# Side-chain replacements in a minibinder against a CBS domain-containing protein

The starting design is a 65-residue minibinder that lays two helices and the loop between them against a largely helical surface of its target, a CBS domain-containing protein.

Target sequence: MFVDTILHTKGSLVHTMPETATLAAAINALNTHNIGALVITDPAGAIVGILSERDIVRRLGQGAASILDLPIADAMTRDVQTCARDTEIGEVMERMTQFRVRHMPITENGRLLGIVSIGDVVKFKIEQAEREAEDLRGYIAGDNARTDRAH

Starting design: SEEFEFADGIFGFLIRILKEGVATGEIKSEEELEKIKRHLRFNIENADALSEETKERLRKKVNAI

The two are predicted to dock like this:
Amino acid sequence: MFVDTILHTKGSLVHTMPETATLAAAINALNTHNIGALVITDPAGAIVGILSERDIVRRLGQGAASILDLPIADAMTRDVQTCARDTEIGEVMERMTQFRVRHMPITENGRLLGIVSIGDVVKFKIEQAEREAEDLRGYIAGDNARTDRAH
Amino acid sequence: SEEFEFADGIFGFLIRILKEGVATGEIKSEEELEKIKRHLRFNIENADALSEETKERLRKKVNAI
Repeated sequence: MFVDTILHTKGSLVHTMPETATLAAAINALNTHNIGALVITDPAGAIVGILSERDIVRRLGQGAASILDLPIADAMTRDVQTCARDTEIGEVMERMTQFRVRHMPITENGRLLGIVSIGDVVKFKIEQAEREAEDLRGYIAGDNARTDRAH
Repeated sequence: SEEFEFADGIFGFLIRILKEGVATGEIKSEEELEKIKRHLRFNIENADALSEETKERLRKKVNAI
């Protein structure tokens, strides 16, 4: 099962913000859209970072007189892990574990297509396991039916 | 007011993600947690859009983490 399946099911909607926007604006966007991360872009639309709930917690720990007025650039992760349409969902899960990230933007030829979360990966792995179990039951039922007819 | 709803929403969100960070082990030490709580309290106390009643409610929530 590929990341492209997530795009077709979840859609290509991804929320972006410029790195010069405030953390307050970012928090409002995360809360309003009920999402765990924002893709941070430059004026040309290139990805320059990702801002997650984990980044915000980490930034709170570093202190500052007015954290809500800080630019996104001060909290965002710059080393962004990305994936492609043809990346296997199992590989996405492995890379999320390896790089300790919960979100990966989906890109193609430098273009942002969407975002996959650890929640998406878990959901699709469960659905894959349920589909495989259903197919196995159908195979067993069909095989039993052929065996019965042979008798 | 809109300013009140915005500020209250932001601090509610920050408290929630801090609680989640503790529960998941993202915040690993009492020292790290106390630093974050101290900075969060500072931001609550300096939020001019919040009433004293609301600051007290949020302060209690932070203290209970």

On the binder's first helix, F6, I10, F11, F13, L14 and I17 cover a mostly nonpolar patch that includes target A24, I27, L30, I56, V57 and L68. Binder R16 forms a salt bridge with target E53, and binder E26, in the loop, pairs with target R54 and R102. From the second helix, binder I36, H39, F42 and N43 meet the target stretch from L60 to I67.

All structures and effects on binding described here are computed predictions, not laboratory measurements. Each mutant is made from, and compared with, the best design so far, called the working design.

## 1. H39F

For the H39F mutant, predicted binding to the target deteriorates sharply. Binder H39, on the second helix, hydrogen-bonds to the backbone of target L60 and G63. Phenylalanine rests against target L60, A65 and I67 but has no polar atoms to make such bonds. Binder F11 also leaves target L68, and binder N43 loses its hydrogen bond to target I67. The new packing apparently cannot make up for the lost polar anchoring.

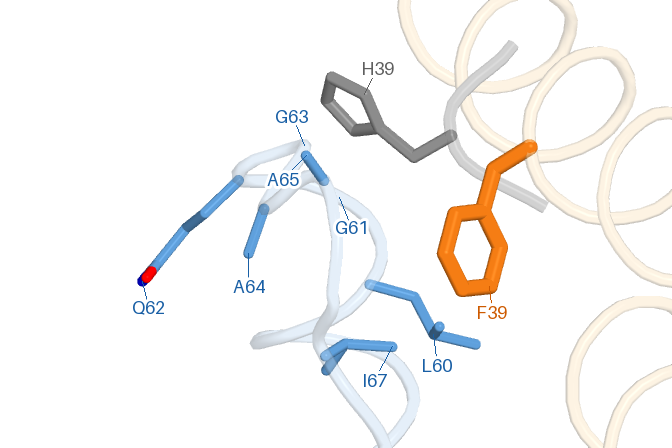
H39F beside target L60, G63, A65 and I67, with the old side chain in gray, the new one in orange and target residues in blue. These views use one predicted model apiece and draw its polar contacts as dashes; the text counts only contacts that most of the models share.

## 2. I17W and E26Q

Modelled binding with I17W and E26Q worsens. On the first helix, the tryptophan reaches target I27 and L30 and hydrogen-bonds to target E53, but gives up target V57. In the loop, neutral Q26 trades the salt bridges with target R54 and R102 for a hydrogen bond to the R54 backbone. Binder F13 and R16 both lose contact with target E53. Crowding by the large ring, the missing charge, or both could be responsible.

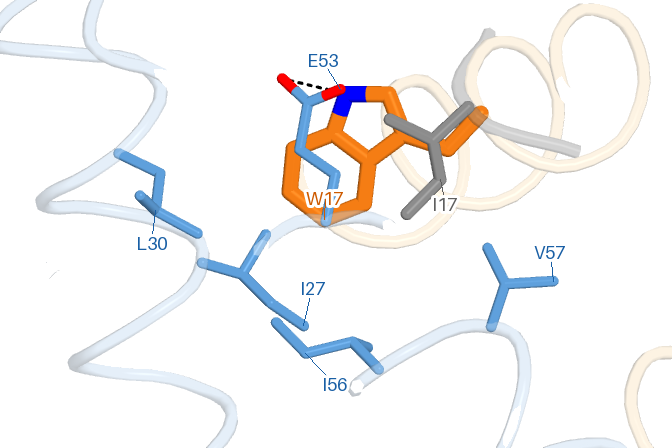
I17W among target I27, L30, E53, I56 and V57.

## 3. L14R and N43S

Together, L14R and N43S are predicted to make the design bind much worse. Binder L14 ordinarily touches target I27, and binder N43 hydrogen-bonds to the backbone of target I67. The mutant cannot be placed reliably on the target, so its contacts are unknown. A charge in a nonpolar patch and a side chain too short to reach the backbone are both plausible causes.

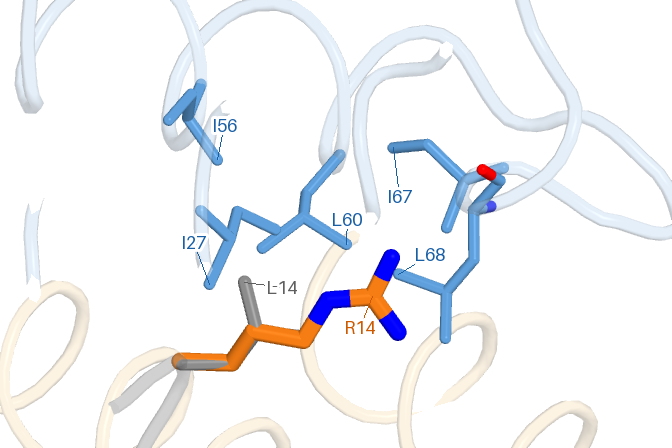
L14R, laid onto the earlier design's pose, near target I27, I56, L60, I67 and L68.

## 4. L14F and N43L

Relative to the working design, L14F and N43L make the computed interaction far weaker. Again no dependable bound arrangement emerges. Phenylalanine may be too bulky for the space beside target I27, and leucine cannot reproduce the asparagine's hydrogen bond to target I67. The two effects cannot be separated here.

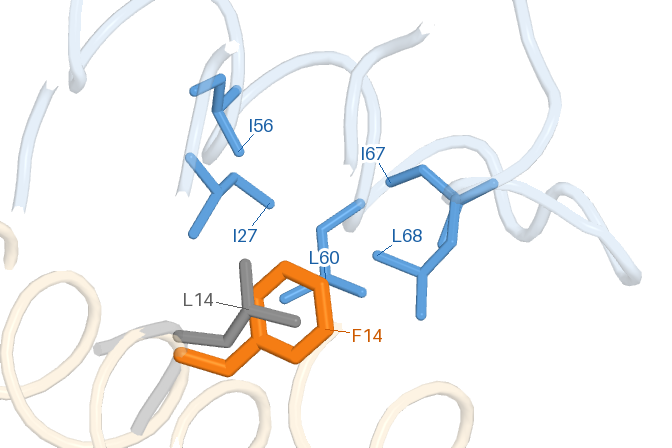
L14F near target I27, I56, L60, I67 and L68.

## 5. E26D and A47S

For the mutant carrying E26D and A47S, binding is expected to remain about the same. The shorter aspartate keeps the loop's negative charge and its salt bridges with target R54 and R102. Binder position 47, also in a loop, makes no lasting contact with the target as either alanine or serine. The working design stays as it was.

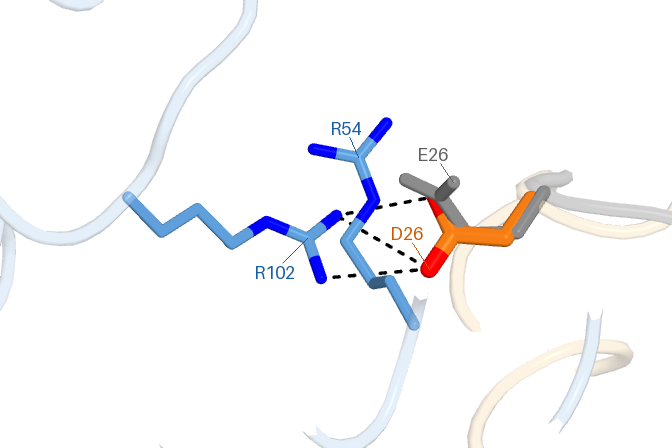
E26D facing target R54 and R102.

## 6. N43V

Predicted binding with N43V worsens greatly. Binder N43 lies against target I67 and bonds to its backbone, whereas the valine mutant has no well-defined position on the target. Because this replacement comes alone, it shows that position 43 is sensitive in itself. Valine lacks the amide, and its branched shape may also sit poorly in the second helix.

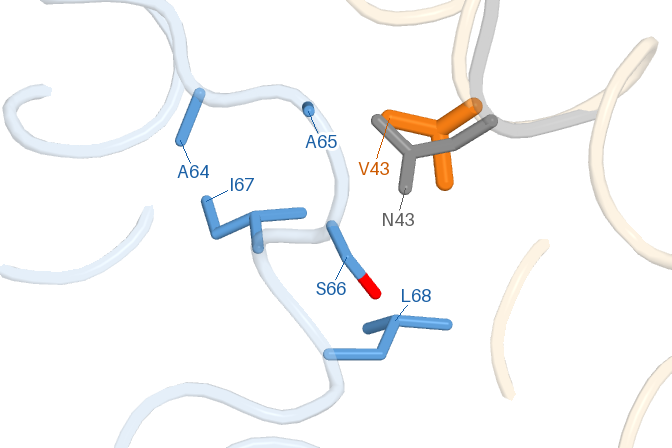
N43V alongside target A64, A65, S66, I67 and L68.

## 7. I10L

In the model, I10L makes the design bind the target much worse. On the first helix, leucine touches target A24, I27 and L68, just as isoleucine does. The contacts do not explain so large a loss between side chains of equal size and similar chemistry.

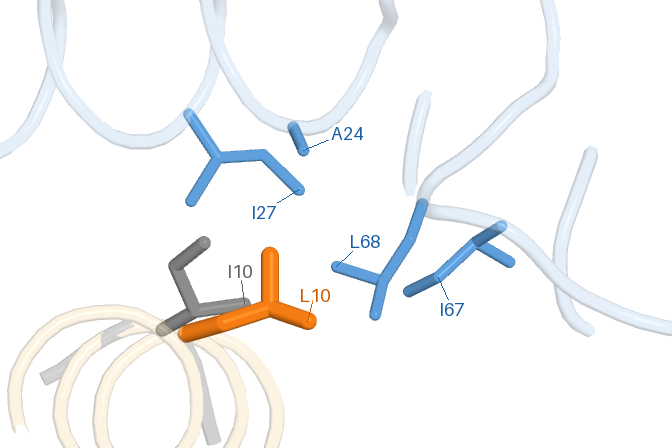
I10L against target A24, I27, I67 and L68.

## 8. I17N

Compared with the working design, I17N makes the predicted interaction far weaker. Binder I17 lies against target E53, I56 and V57, and asparagine retains only E53. Binder F13 picks up target I56, while binder R16 exchanges its salt bridge with target E53 for a hydrogen bond to target N31. A small polar amide is probably a poor cover for the nonpolar surface of target I56 and V57.

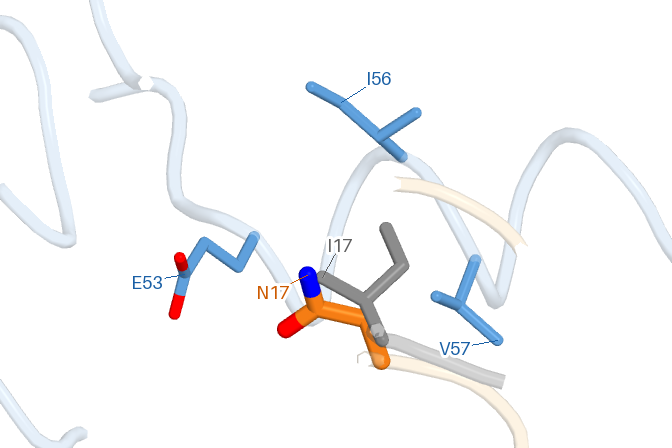
I17N beside target E53, I56 and V57.

## 9. N43A

For the N43A mutant, computed binding deteriorates. Alanine makes no sustained contact with the target, so both the packing and the backbone hydrogen bond at target I67 disappear. Since alanine suits helices well, the loss suggests that the asparagine's contacts matter in themselves. The penalty is milder than with valine, which may add a shape mismatch.

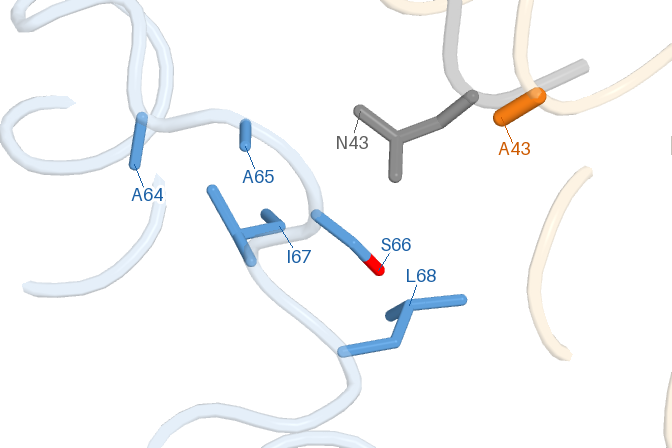
N43A alongside target A64, A65, S66, I67 and L68.

## 10. F13L

Binding with F13L is predicted to worsen severely. The ring of binder F13, on the first helix, spans target I27, L30, N31 and E53. With leucine, the binder's placement on the target becomes uncertain. Leucine is nonpolar too, so the position seems to depend on the size or flat shape of the ring.

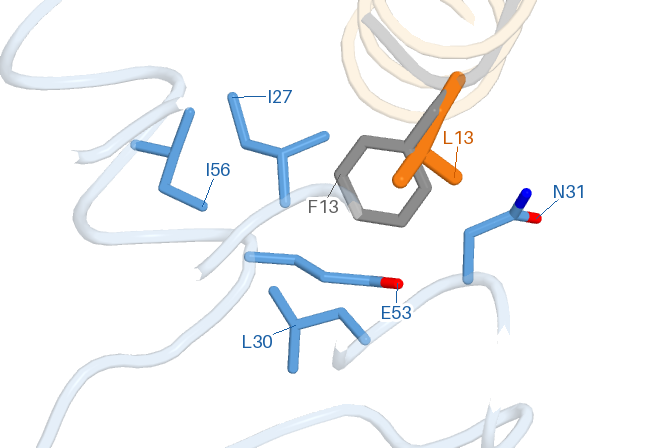
F13L among target I27, L30, N31, E53 and I56.

## 11. F6E

The replacement F6E is expected to make the design bind the target better. Near the start of the first helix, binder F6 rests on target A24 and N28, whereas glutamate only grazes N28. Reduced contact does not by itself explain a gain, though a charged side chain may suit this peripheral position better than an aromatic ring. F6E enters the working design.

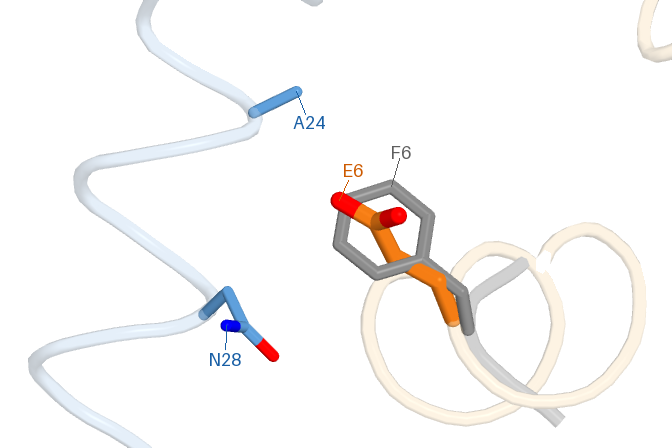
F6E next to target A24 and N28.

## 12. G9T and E26D

Relative to the working design, G9T and E26D make the modelled interaction stronger. Binder position 9 only brushes target N31 before and after, and D26 keeps the salt bridges with target R54 and R102. Elsewhere, binder N43 gains a hydrogen bond to the backbone of target A64.

Replacing a flexible glycine may steady the first helix. E26D earlier made little difference when paired with A47S, but neither G9T nor E26D is tested alone, so the credit stays with the pair. Both are carried forward with F6E.

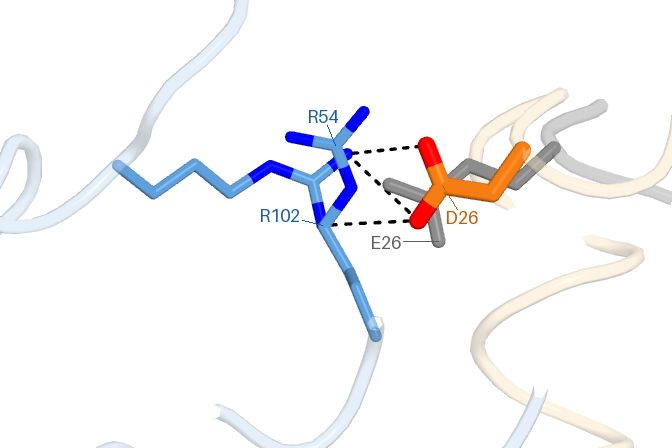
E26D with target R54 and R102.

## 13. I27S

For the I27S mutant, predicted binding falls steeply. The binder's own I27, in the loop next to D26, leans on target V57, and serine does not maintain that contact. Binder I17 and D26 also lose their packing against target I56 and R54, respectively, and binder N43 loses its bond to target A64. These scattered losses suggest that the isoleucine helps seat the loop and the helices on either side.

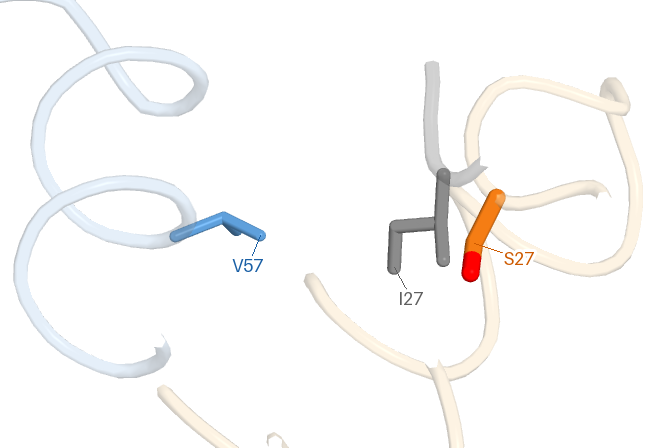
Binder replacement I27S beside target V57.

## 14. I17L

Computed binding with I17L worsens. Leucine reaches the same target residues as isoleucine: E53, I56 and V57. The differences lie elsewhere, as binder I10 gains contact with target N28 and binder D26 no longer rests against target R54. The altered branching may shift the binder a little, although the contacts give no firm explanation.

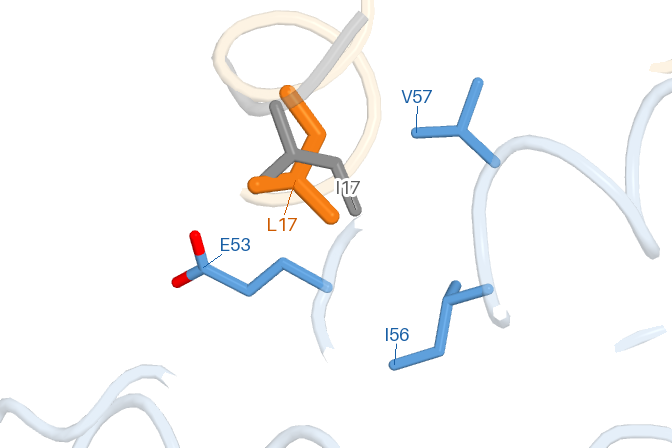
I17L against target E53, I56 and V57.

## 15. F42Y

With F42Y, the design is predicted to bind the target about as well as before. Either ring, on the second helix, lies against target A65. The added hydroxyl finds no new partner on the target and probably points into solvent. The working design keeps F42.

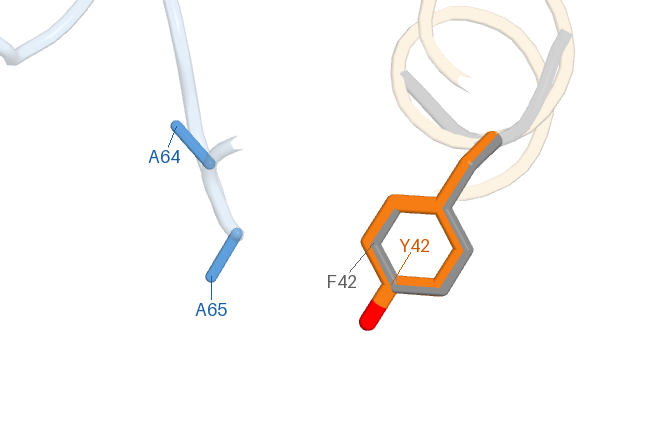
F42Y next to target A64 and A65.

## 16. I27A

Against the working design, I27A makes the expected interaction much weaker. Like serine, alanine fails to hold the contact with target V57. Binder D26 loses both its packing and its salt bridge with target R54, and binder I36 parts from target G61. A small nonpolar residue thus fares as poorly as a small polar one, which points to a need for bulk at this loop position.

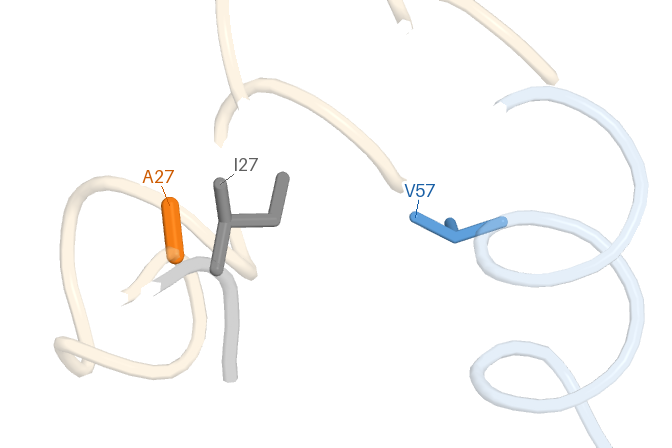
Binder replacement I27A beside target V57.

## 17. F13R

For the F13R mutant, modelled binding deteriorates greatly. Arginine still touches target I27, L30 and N31, and it adds a salt bridge with target E53 and a hydrogen bond to the backbone of target I35. However, binder I17 comes away from target I56 and V57, and binder E6 loses a hydrogen bond to target N28. The new polar contacts apparently do not repay the loss of the ring and the neighbouring nonpolar packing.

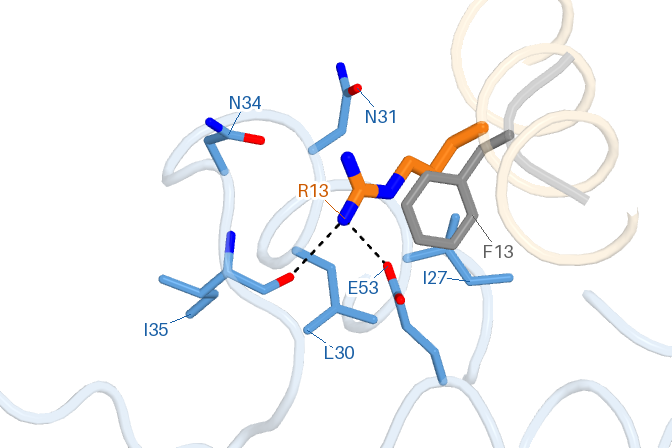
F13R among target I27, L30, N31, I35 and E53.

## 18. F11H

Predicted binding with F11H worsens sharply. Binder F11, on the first helix, sits against target L68, while the smaller, more polar histidine makes no persistent contact. Binder H39 gains a backbone hydrogen bond to target L60, but binder N43 loses its bond to target A64 and its packing against target I67. The phenyl ring may therefore also support the fit of the second helix.

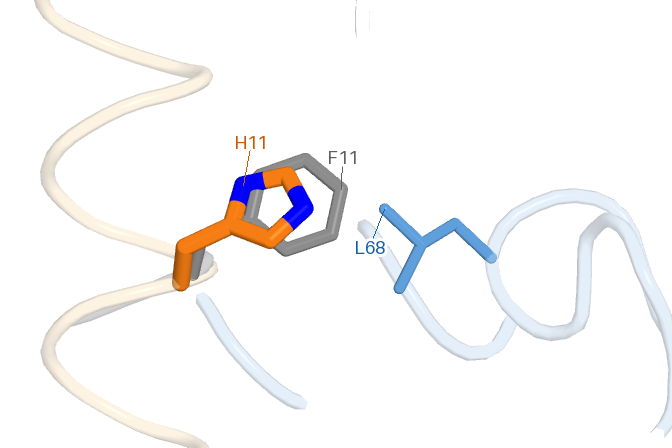
F11H next to target L68.

## 19. I10Q

According to the prediction, I10Q makes the design bind the target better. Glutamine preserves the isoleucine's contacts with target A24, I27 and L68 and adds a hydrogen bond to target N28. Its methylene groups probably supply the packing while its amide reaches a polar partner, which neither isoleucine nor leucine can bond to. I10Q is kept.

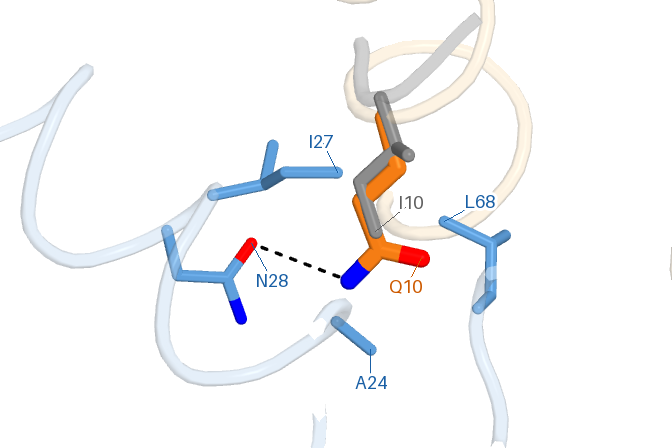
I10Q among target A24, I27, N28 and L68.

## The final design and what the target favors

The best design overall carries F6E, G9T, I10Q and E26D. It is predicted to bind far better than the starting design, and its interface is modelled with confidence.

Final design: SEEFEEADTQFGFLIRILKEGVATGDIKSEEELEKIKRHLRFNIENADALSEETKERLRKKVNAI

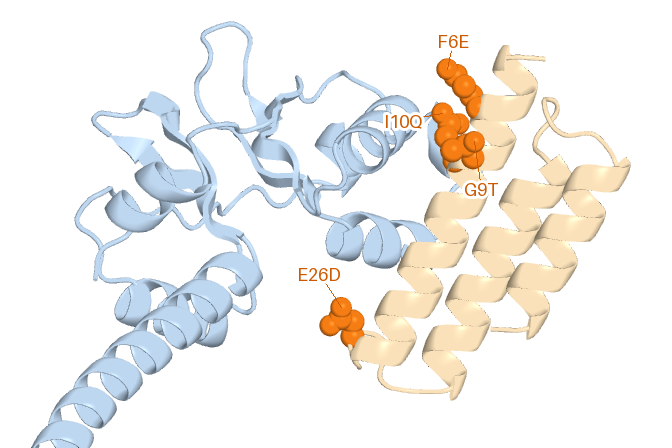
The whole final complex, with the target in pale blue, the binder in pale orange and the side chains that differ from the start as orange spheres.

The predictions favor a closely fitted nonpolar core. On the binder, this means phenylalanine at 13 over target I27 and L30, phenylalanine at 11 against target L68, isoleucine at 17 on target I56 and V57, and isoleucine at 27 on target V57. Binder L14 probably belongs to this core, although it is replaced only alongside N43.

Around the core, they favor polar side chains with specific partners. Binder H39 and N43 hydrogen-bond to the target backbone between L60 and I67, and binder Q10 combines packing with a bond to target N28. Either acidic residue at binder position 26 pairs with target R54 and R102. The binder's margins allow more freedom: position 6 does better with glutamate than phenylalanine, position 9 accommodates threonine, and position 42 accepts tyrosine.

The predictions argue against shrinking the core residues, making them polar or charged, or placing nonpolar side chains at binder positions 39 and 43. They also disfavor leucine at binder positions 10 and 17, even though it touches the same target residues as isoleucine.